Q: The target is a Suppressor of fused domain protein from Sporichthya: MKTPSELIGKHYTDYFGRSHTVFEMDPPSAVTDRVPGLRMLEVTAGKRVDVVSYLTLGCWEAVQSLGVGCEFVFAAREPDVAHLGSLAAAAIAHCGHPDGRLDRGSVVQLDGPWLPGSECDRLLVTLPYPYGPELEHCRWKFRGQNNVARVLWLMPITAGEAAMVALDGIEALEARFEEVGVNFADPARHSAV

The starting design is a 63-residue minibinder: MEPYRRFAFILAYQQMKEGEELEGIKNFAEWRLKRFGFTDEEIEEILKEIEERYKKFMEEEKQ

Predicted structure:
């Protein structure tokens, strides 16, 4: 019987297909103590999605839930191991605390900018818009129960954008992203607000 | 599905800023929206809106 992480890993492989290459990455040492068994993947750009993708495995299992839980995805124009740090921050925020559960609209403060000099120093948890609902939902049955792992997107945002989420809600910020045509895969982008 | 609809407009606008032609933008959007599970009626509505936004974008570029 496959574990949940093996089923979710197969879900990623099925979603991306053969035009994408998957590399297993070593998580930063700081996160492995906090989220035992966490794995991280780098997926090249390909025909399904024209960005580099970083994904977690093991976040769903670390919450020890039978039903609904999540994993995280980050989209990047270029590969960079620095992105693993941001993925680790989300994993710790979601899994490393008894009540720390992330969902759409959650904001996680990073230790510094996503990349040197960037105004984006936070991540926003939202739906995996670049990937679509097919990636978002991994479903399986276990002992007669339907289980779902959601794959949620980590978007780099600025302090001003985080303030807008806190004051006006995520829908207001995402509508603003539509107005400006935000460059979603660039953690060095200018703030939309 | 409404949040995924909004992202289609984000992508189209990025393509407009990069100089993509309208027919290419519409073909890419249609392909993505079908894979996302949008109905043909929903896709037709979104493509019409993309076309209207493209016209406005091109007029503003000439100003």
């Amino acid at each position: 019987m496959k574990t949940p992480s093996e089923l979710i890993g197969k879900h990623y492989t099925d979603y991306f297909g053969r035009s994408h290459t998957v590399f297993e990455m070593d998580p930063p040492s700081a996160v492995t103590d906090r989220v035992p068994g966490l794995r991280m993947l780098e997926v090249t750009a390909g025909k399904r999605v024209d960005v580099v993708s970083y994904l977690t495995l093991g976040c769903w299992e670390a919450v020890q839930s039978l039903g609904v839980g999540c994993e995280f995805v980050f989209a990047a124009r270029e590969p960079d191991v620095a992105h693993l740090g941001s993925l680790a921050a989300a994993a710790i925020a979601h899994c490393g605390h008894p009540d720390g559960r992330l969902d759409r609209g959650s904001v996680v403060q990073l230790d510094g900018p996503w990349l040197p000099g960037s105004e984006c120093d936070r991540l926003l948890v939202t739906l995996p818009y670049p990937y679509g609902p097919e990636l978002e939902h991994c479903r399986w049955k276990f002992r007669g129960q339907n289980n779902v792992a959601r794959v949620l997107w980590l978007m780099p945002i600025t302090a001003g954008e985080a303030a807008m989420v806190a004051l006006d809600g995520i829908e207001a910020l995402e509508a603003r992203f539509e107005e400006v045509g935000v460059n979603f895969a660039d953690p060095a982008r200018h703030s939309a607000v | 599905m409404e949040p995924y609809r909004r992202f289609a407009f984000i992508l189209a606008y990025q393509q407009m800023k990069e100089g993509e032609e309208l027919e290419g933008i519409k073909n890419f959007a249609e392909w993505r929206l079908k894979r996302f599970g949008f109905t043909d009626e929903e896709i037709e509505e979104i493509l019409k809106e993309i076309e209207e936004r493209y016209k406005k974008f091109m007029e503003e570029e000439k100003q």

How does it sit?

A: All structures and binding outcomes here are computed, not measured. The binder's first helix lies across the target's loop at L127–P133 and its helix and loop at E171–F184. Binder P3, Y4, F7, I10 and L11 pack there, while R6 pairs with target E171 and E178. The second helix brings R32, R35 and F36 to the first loop and target R48. From the third, R53 reaches target E178.

Q: Is I10L+L11N+Q14H a predicted upgrade or downgrade?

A: A large downgrade, with no reliable pose. In the parent sequence, I10 packs against target F177, E178 and G181, L11 touches F184, and Q14 hydrogen-bonds to the V182 backbone. Polar asparagine may suit F184 poorly, but the three changes cannot be separated.

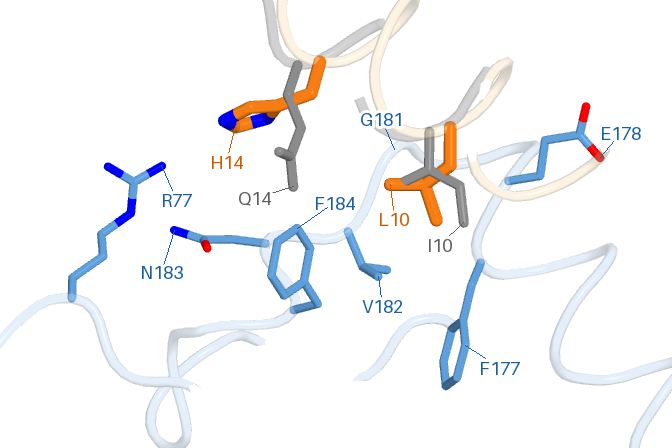
I10L and Q14H near target F177, E178 and G181–F184, with old side chains gray, new ones orange and target residues blue. Dashes in these pictures mark polar contacts in a single prediction; a bond that most other predictions lack is treated as absent in the text.

Q: Does R35F retain, exceed or fall short of the parent's predicted binding?

A: It falls short. Binder R35, in the second helix, rests against target R48 despite their like charges. Phenylalanine only grazes R48 and E134, so removing the repulsion apparently is not enough without a useful contact in its place.

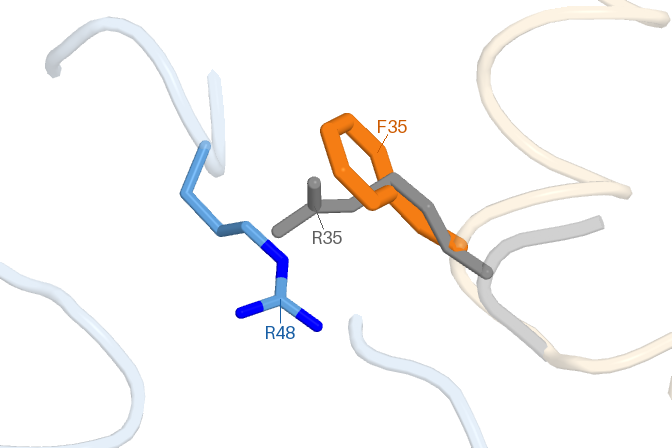
R35F beside target R48.

Q: Which way does predicted binding move with K17M?

A: Downward. K17, in the first helix, hydrogen-bonds to the backbone of target V180 and G181. Methionine packs against G181 but has no side-chain donor, which probably explains the loss.

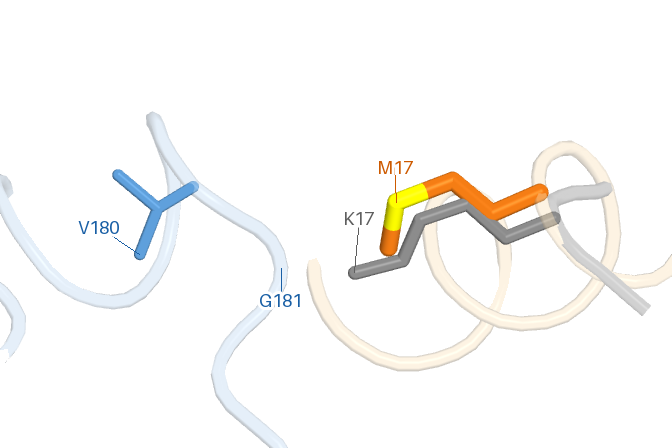
K17M beside target V180 and G181.

Q: Is P3I+R6L expected to be an upgrade or a downgrade?

A: A large downgrade, leaving the placement uncertain. P3 sits against target L127 and Y129, and R6 forms salt bridges with E171 and E178. Leucine cannot pair with those acids, a plausible cause, though P3I may contribute.

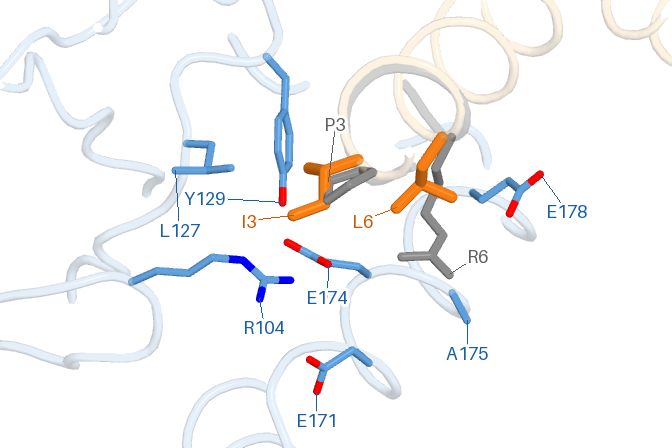
P3I and R6L with target L127, Y129, E171 and E178.

Q: Does Q14L match, exceed or fall short of the parent's modelled binding?

A: It exceeds it and becomes the parent sequence. Glutamine's hydrogen bond to the target V182 backbone gives way to leucine packing against N183 and F184. Nonpolar contact with this loop seems worth more than that bond.

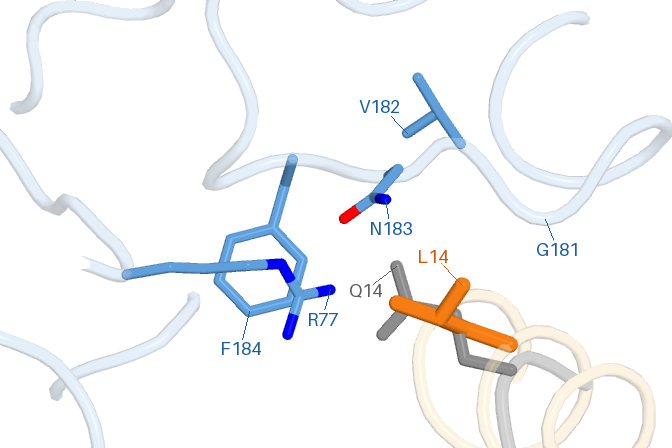
Q14L beside target V182, N183 and F184.

Q: Where does F36Y take predicted binding?

A: Downward. Binder F36 lies against target Y131, G132 and P133. Tyrosine keeps that packing and adds hydrogen bonds to the Y129 and P130 backbone, but binder Y13 loses touch with target E179, and L14 with F184. The contacts do not clearly explain the decline.

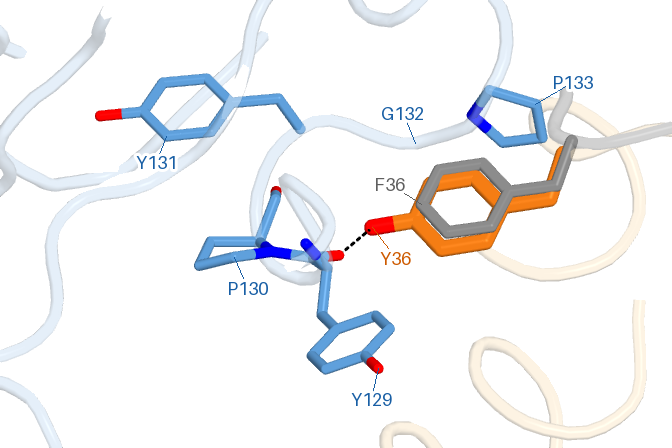
F36Y along target Y129–P133.

Q: Upgrade or downgrade for F7Y+F9W+L14M, as predicted?

A: A large downgrade, and the model finds no dependable pose. Binder F7 packs among target Y129, P130 and F184, F9 against E178, and L14 against N183 and F184. An added hydroxyl or a bigger ring might not fit, but no single change can be blamed.

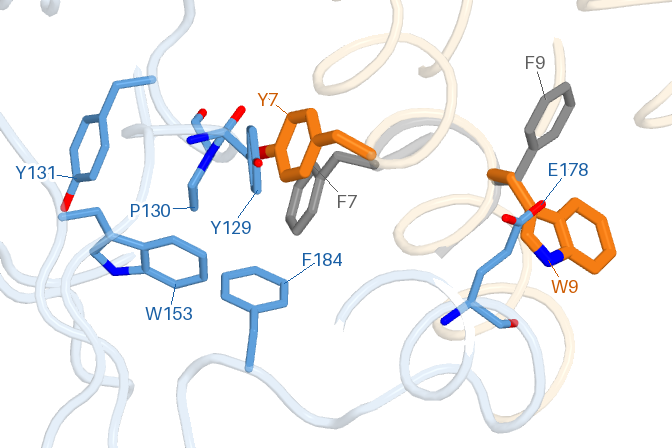
F7Y and F9W, overlaid on the parent's pose, near target Y129, P130, E178 and F184.

Q: Does R32S retain the parent's predicted binding, exceed it or fall short?

A: It falls far short, with no trustworthy placement. R32 reaches from the second helix to hydrogen-bond with the backbone of target Y129. Serine is probably too short to span that gap.

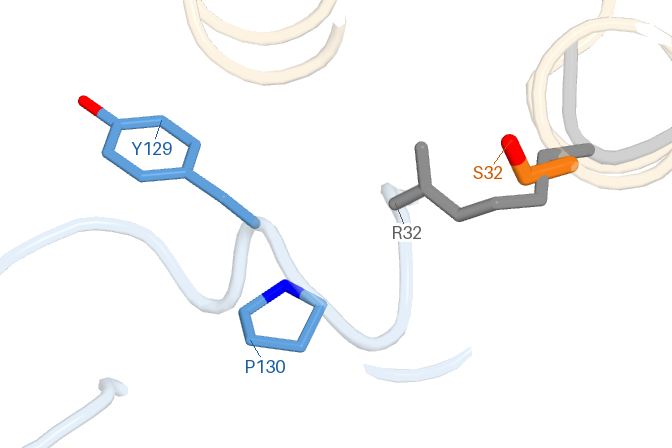
R32S near target Y129 and P130.

Q: Which direction does computed binding move with L14S+K17L?

A: Sharply downward. Serine hydrogen-bonds to the target V182 backbone but gives up leucine's packing on N183 and F184. L17 merely brushes V180, without lysine's backbone bonds, and binder Y4 loses contact with target P128. Both changes echo the single mutants at these positions, so both may cost something.

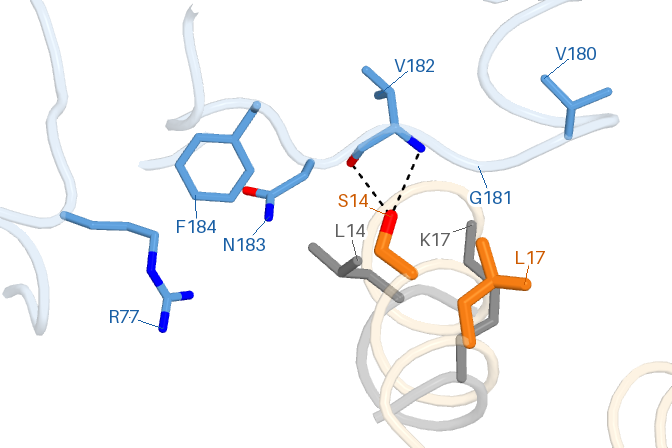
L14S and K17L along target V180–F184.

Q: Is F9Y+Y13K+R35E an upgrade or a downgrade in the predictions?

A: An upgrade, and all three enter the parent sequence. Y9 packs against target E178 as F9 did. K13 trades some of tyrosine's packing for a hydrogen bond to the E179 backbone, while still touching G181. E35 turns the like-charge encounter with target R48 into a salt bridge. Binder R6 and R32 also gain backbone bonds to target E171 and R48, respectively, though R32 now sits near R48's like charge. The charges look better matched, but this mutant cannot apportion the credit.

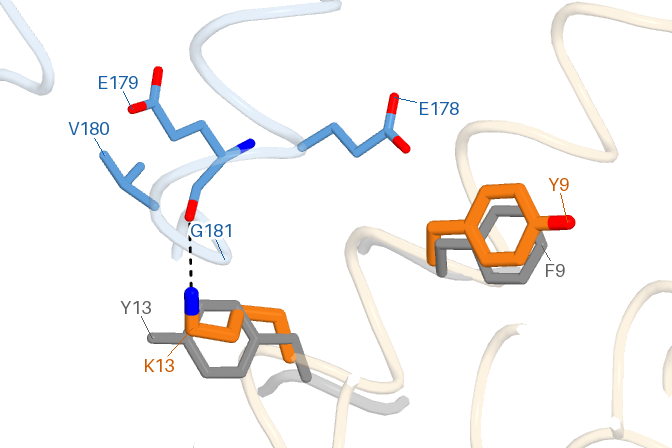
Y13K and F9Y beside target E178–G181.

Q: Is E35N predicted to retain, exceed or fall short of the parent's binding?

A: It falls short. Neutral asparagine loses the salt bridge to target R48 and makes no lasting contact, suggesting that the negative charge matters. Elsewhere, binder R32 exchanges its backbone bond to R48 for one to Y129, L14 leaves target F184, and binder E18 loses a salt bridge with target R77.

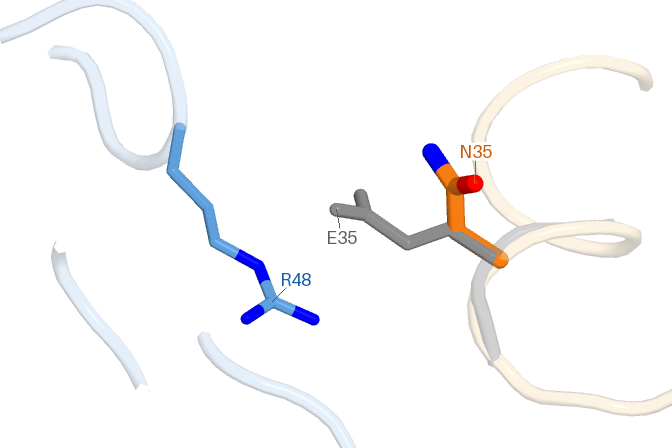
E35N beside target R48.

Q: Which way does modelled binding go with Y4L+L14A?

A: Far downward, with no convincing pose. Y4 packs against target L127, Y129, G132 and P133 and hydrogen-bonds to E136. Leucine lacks both its ring and its hydroxyl, while alanine shortens position 14's reach toward N183 and F184. Either loss could matter.

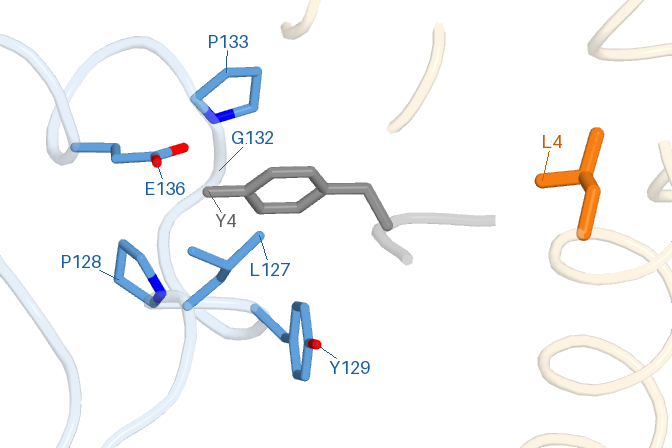
Y4L, overlaid on the parent's pose, near target L127–Y129, G132, P133 and E136.

Q: Does L14F+R32S come out as a predicted upgrade or downgrade?

A: A downgrade. F14 touches target G181 and N183, where leucine touched N183 and F184. S32 makes no steady contact, forfeiting arginine's bonds to the R48 and P130 backbone, and the binder's E18 bridge to target R77 goes too. R32S hurt on its own earlier, so phenylalanine is not necessarily at fault.

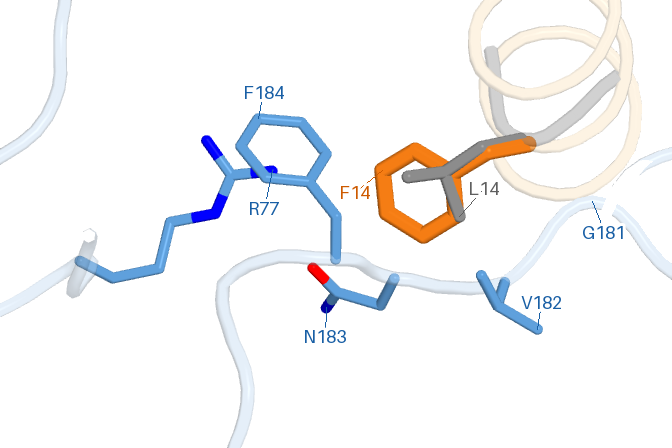
L14F near target G181, N183 and F184.

Q: Does F36Y+K62R retain, exceed or fall short of the parent's computed binding?

A: It exceeds it, and both changes join the parent sequence. Y36 hydrogen-bonds to the target Y129 backbone and packs against G132 and P133, though no longer Y131. Position 62, in the third helix, has no steady target contact as either residue. Meanwhile, binder R6 loses its backbone bond to target E171, L14 its contact with F184, and E18 its bridge to R77. F36Y alone hurt an earlier parent, so the difference may lie in the intervening changes or in K62R. The contacts do not settle it.

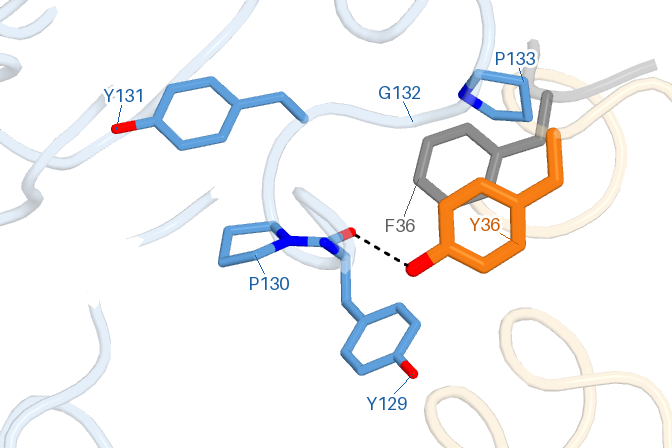
F36Y beside target Y129, G132 and P133.

Q: In which direction does K13L move predicted binding?

A: Steeply downward. Leucine packs against target V180 and G181 but loses lysine's hydrogen bond to the E179 backbone. Binder L14 regains target F184 and E18 regains R77, yet these do not compensate. A positively charged donor probably suits this acidic helix end better than a purely nonpolar side chain.

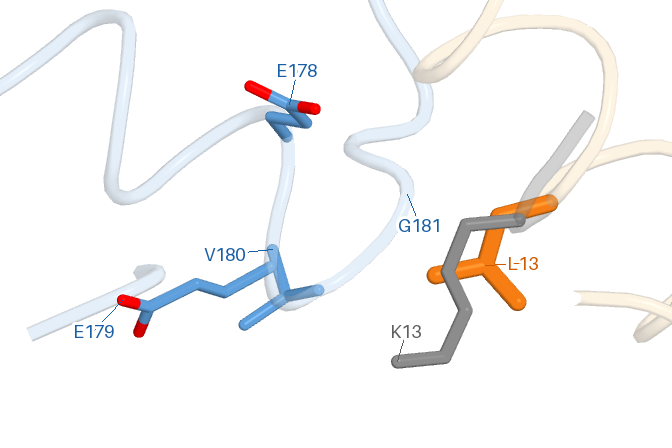
K13L beside target E179, V180 and G181.

Q: Is Y4F+F7W+I10W a modelled upgrade or downgrade?

A: A large downgrade, without a credible pose. Phenylalanine removes the hydroxyl that binder Y4 offers target E136. The tryptophans add bulk where F7 meets Y129, P130 and F184, and where I10 meets F177, E178 and G181. Crowding is plausible, but the individual effects are unknown.

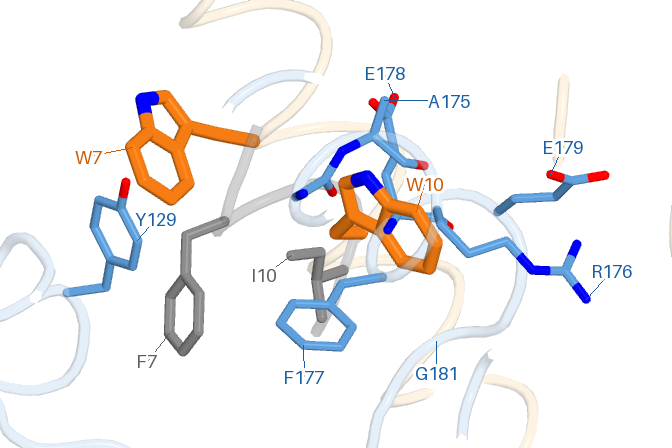
I10W and F7W, overlaid on the parent's pose, near target Y129, F177, E178 and G181.

Q: Which design comes out best overall?

A: The one carrying F9Y+Y13K+Q14L+R35E+F36Y+K62R. It has a confidently modelled interface and is predicted to bind far better than the start: MEPYRRFAYILAKLQMKEGEELEGIKNFAEWRLKEYGFTDEEIEEILKEIEERYKKFMEEERQ

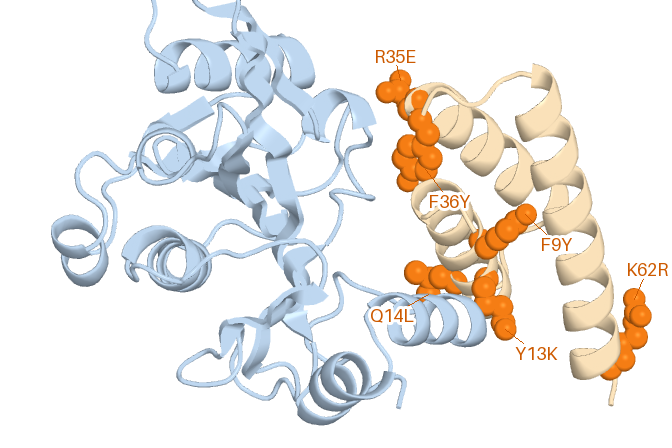
The final complex, with the target pale blue, the binder pale orange and side chains that differ from the start as orange spheres.

Q: What does this target want from a binder?

A: The predictions favor a first helix with a well-fitted, largely nonpolar face. P3 and Y4 lie along the target loop at L127–P133, with Y4's hydroxyl reaching E136. F7 sits between that loop and F184, and I10 against F177–G181. Every mutant altering these positions fared badly, though always with several changes at once. At binder position 14, leucine is favored over glutamine for packing near target N183.

Around that face, the predictions favor complementary charges and long hydrogen-bond donors. Binder R6 and R53 meet the target's acidic helix, K13 and K17 bond to the backbone at E179 and V180, R32 reaches the backbone around Y129 and P130, and E35 pairs with target R48. Position 36 has an aromatic ring against G132 and P133, with tyrosine favored only in the later context. Y9 and R62 have no separately demonstrated benefit.

The changes to avoid, by these predictions, are aliphatic replacements for the lysines at 13 and 17, serine at 32, a neutral side chain in place of E35, and several simultaneous alterations to the packed core of the interface.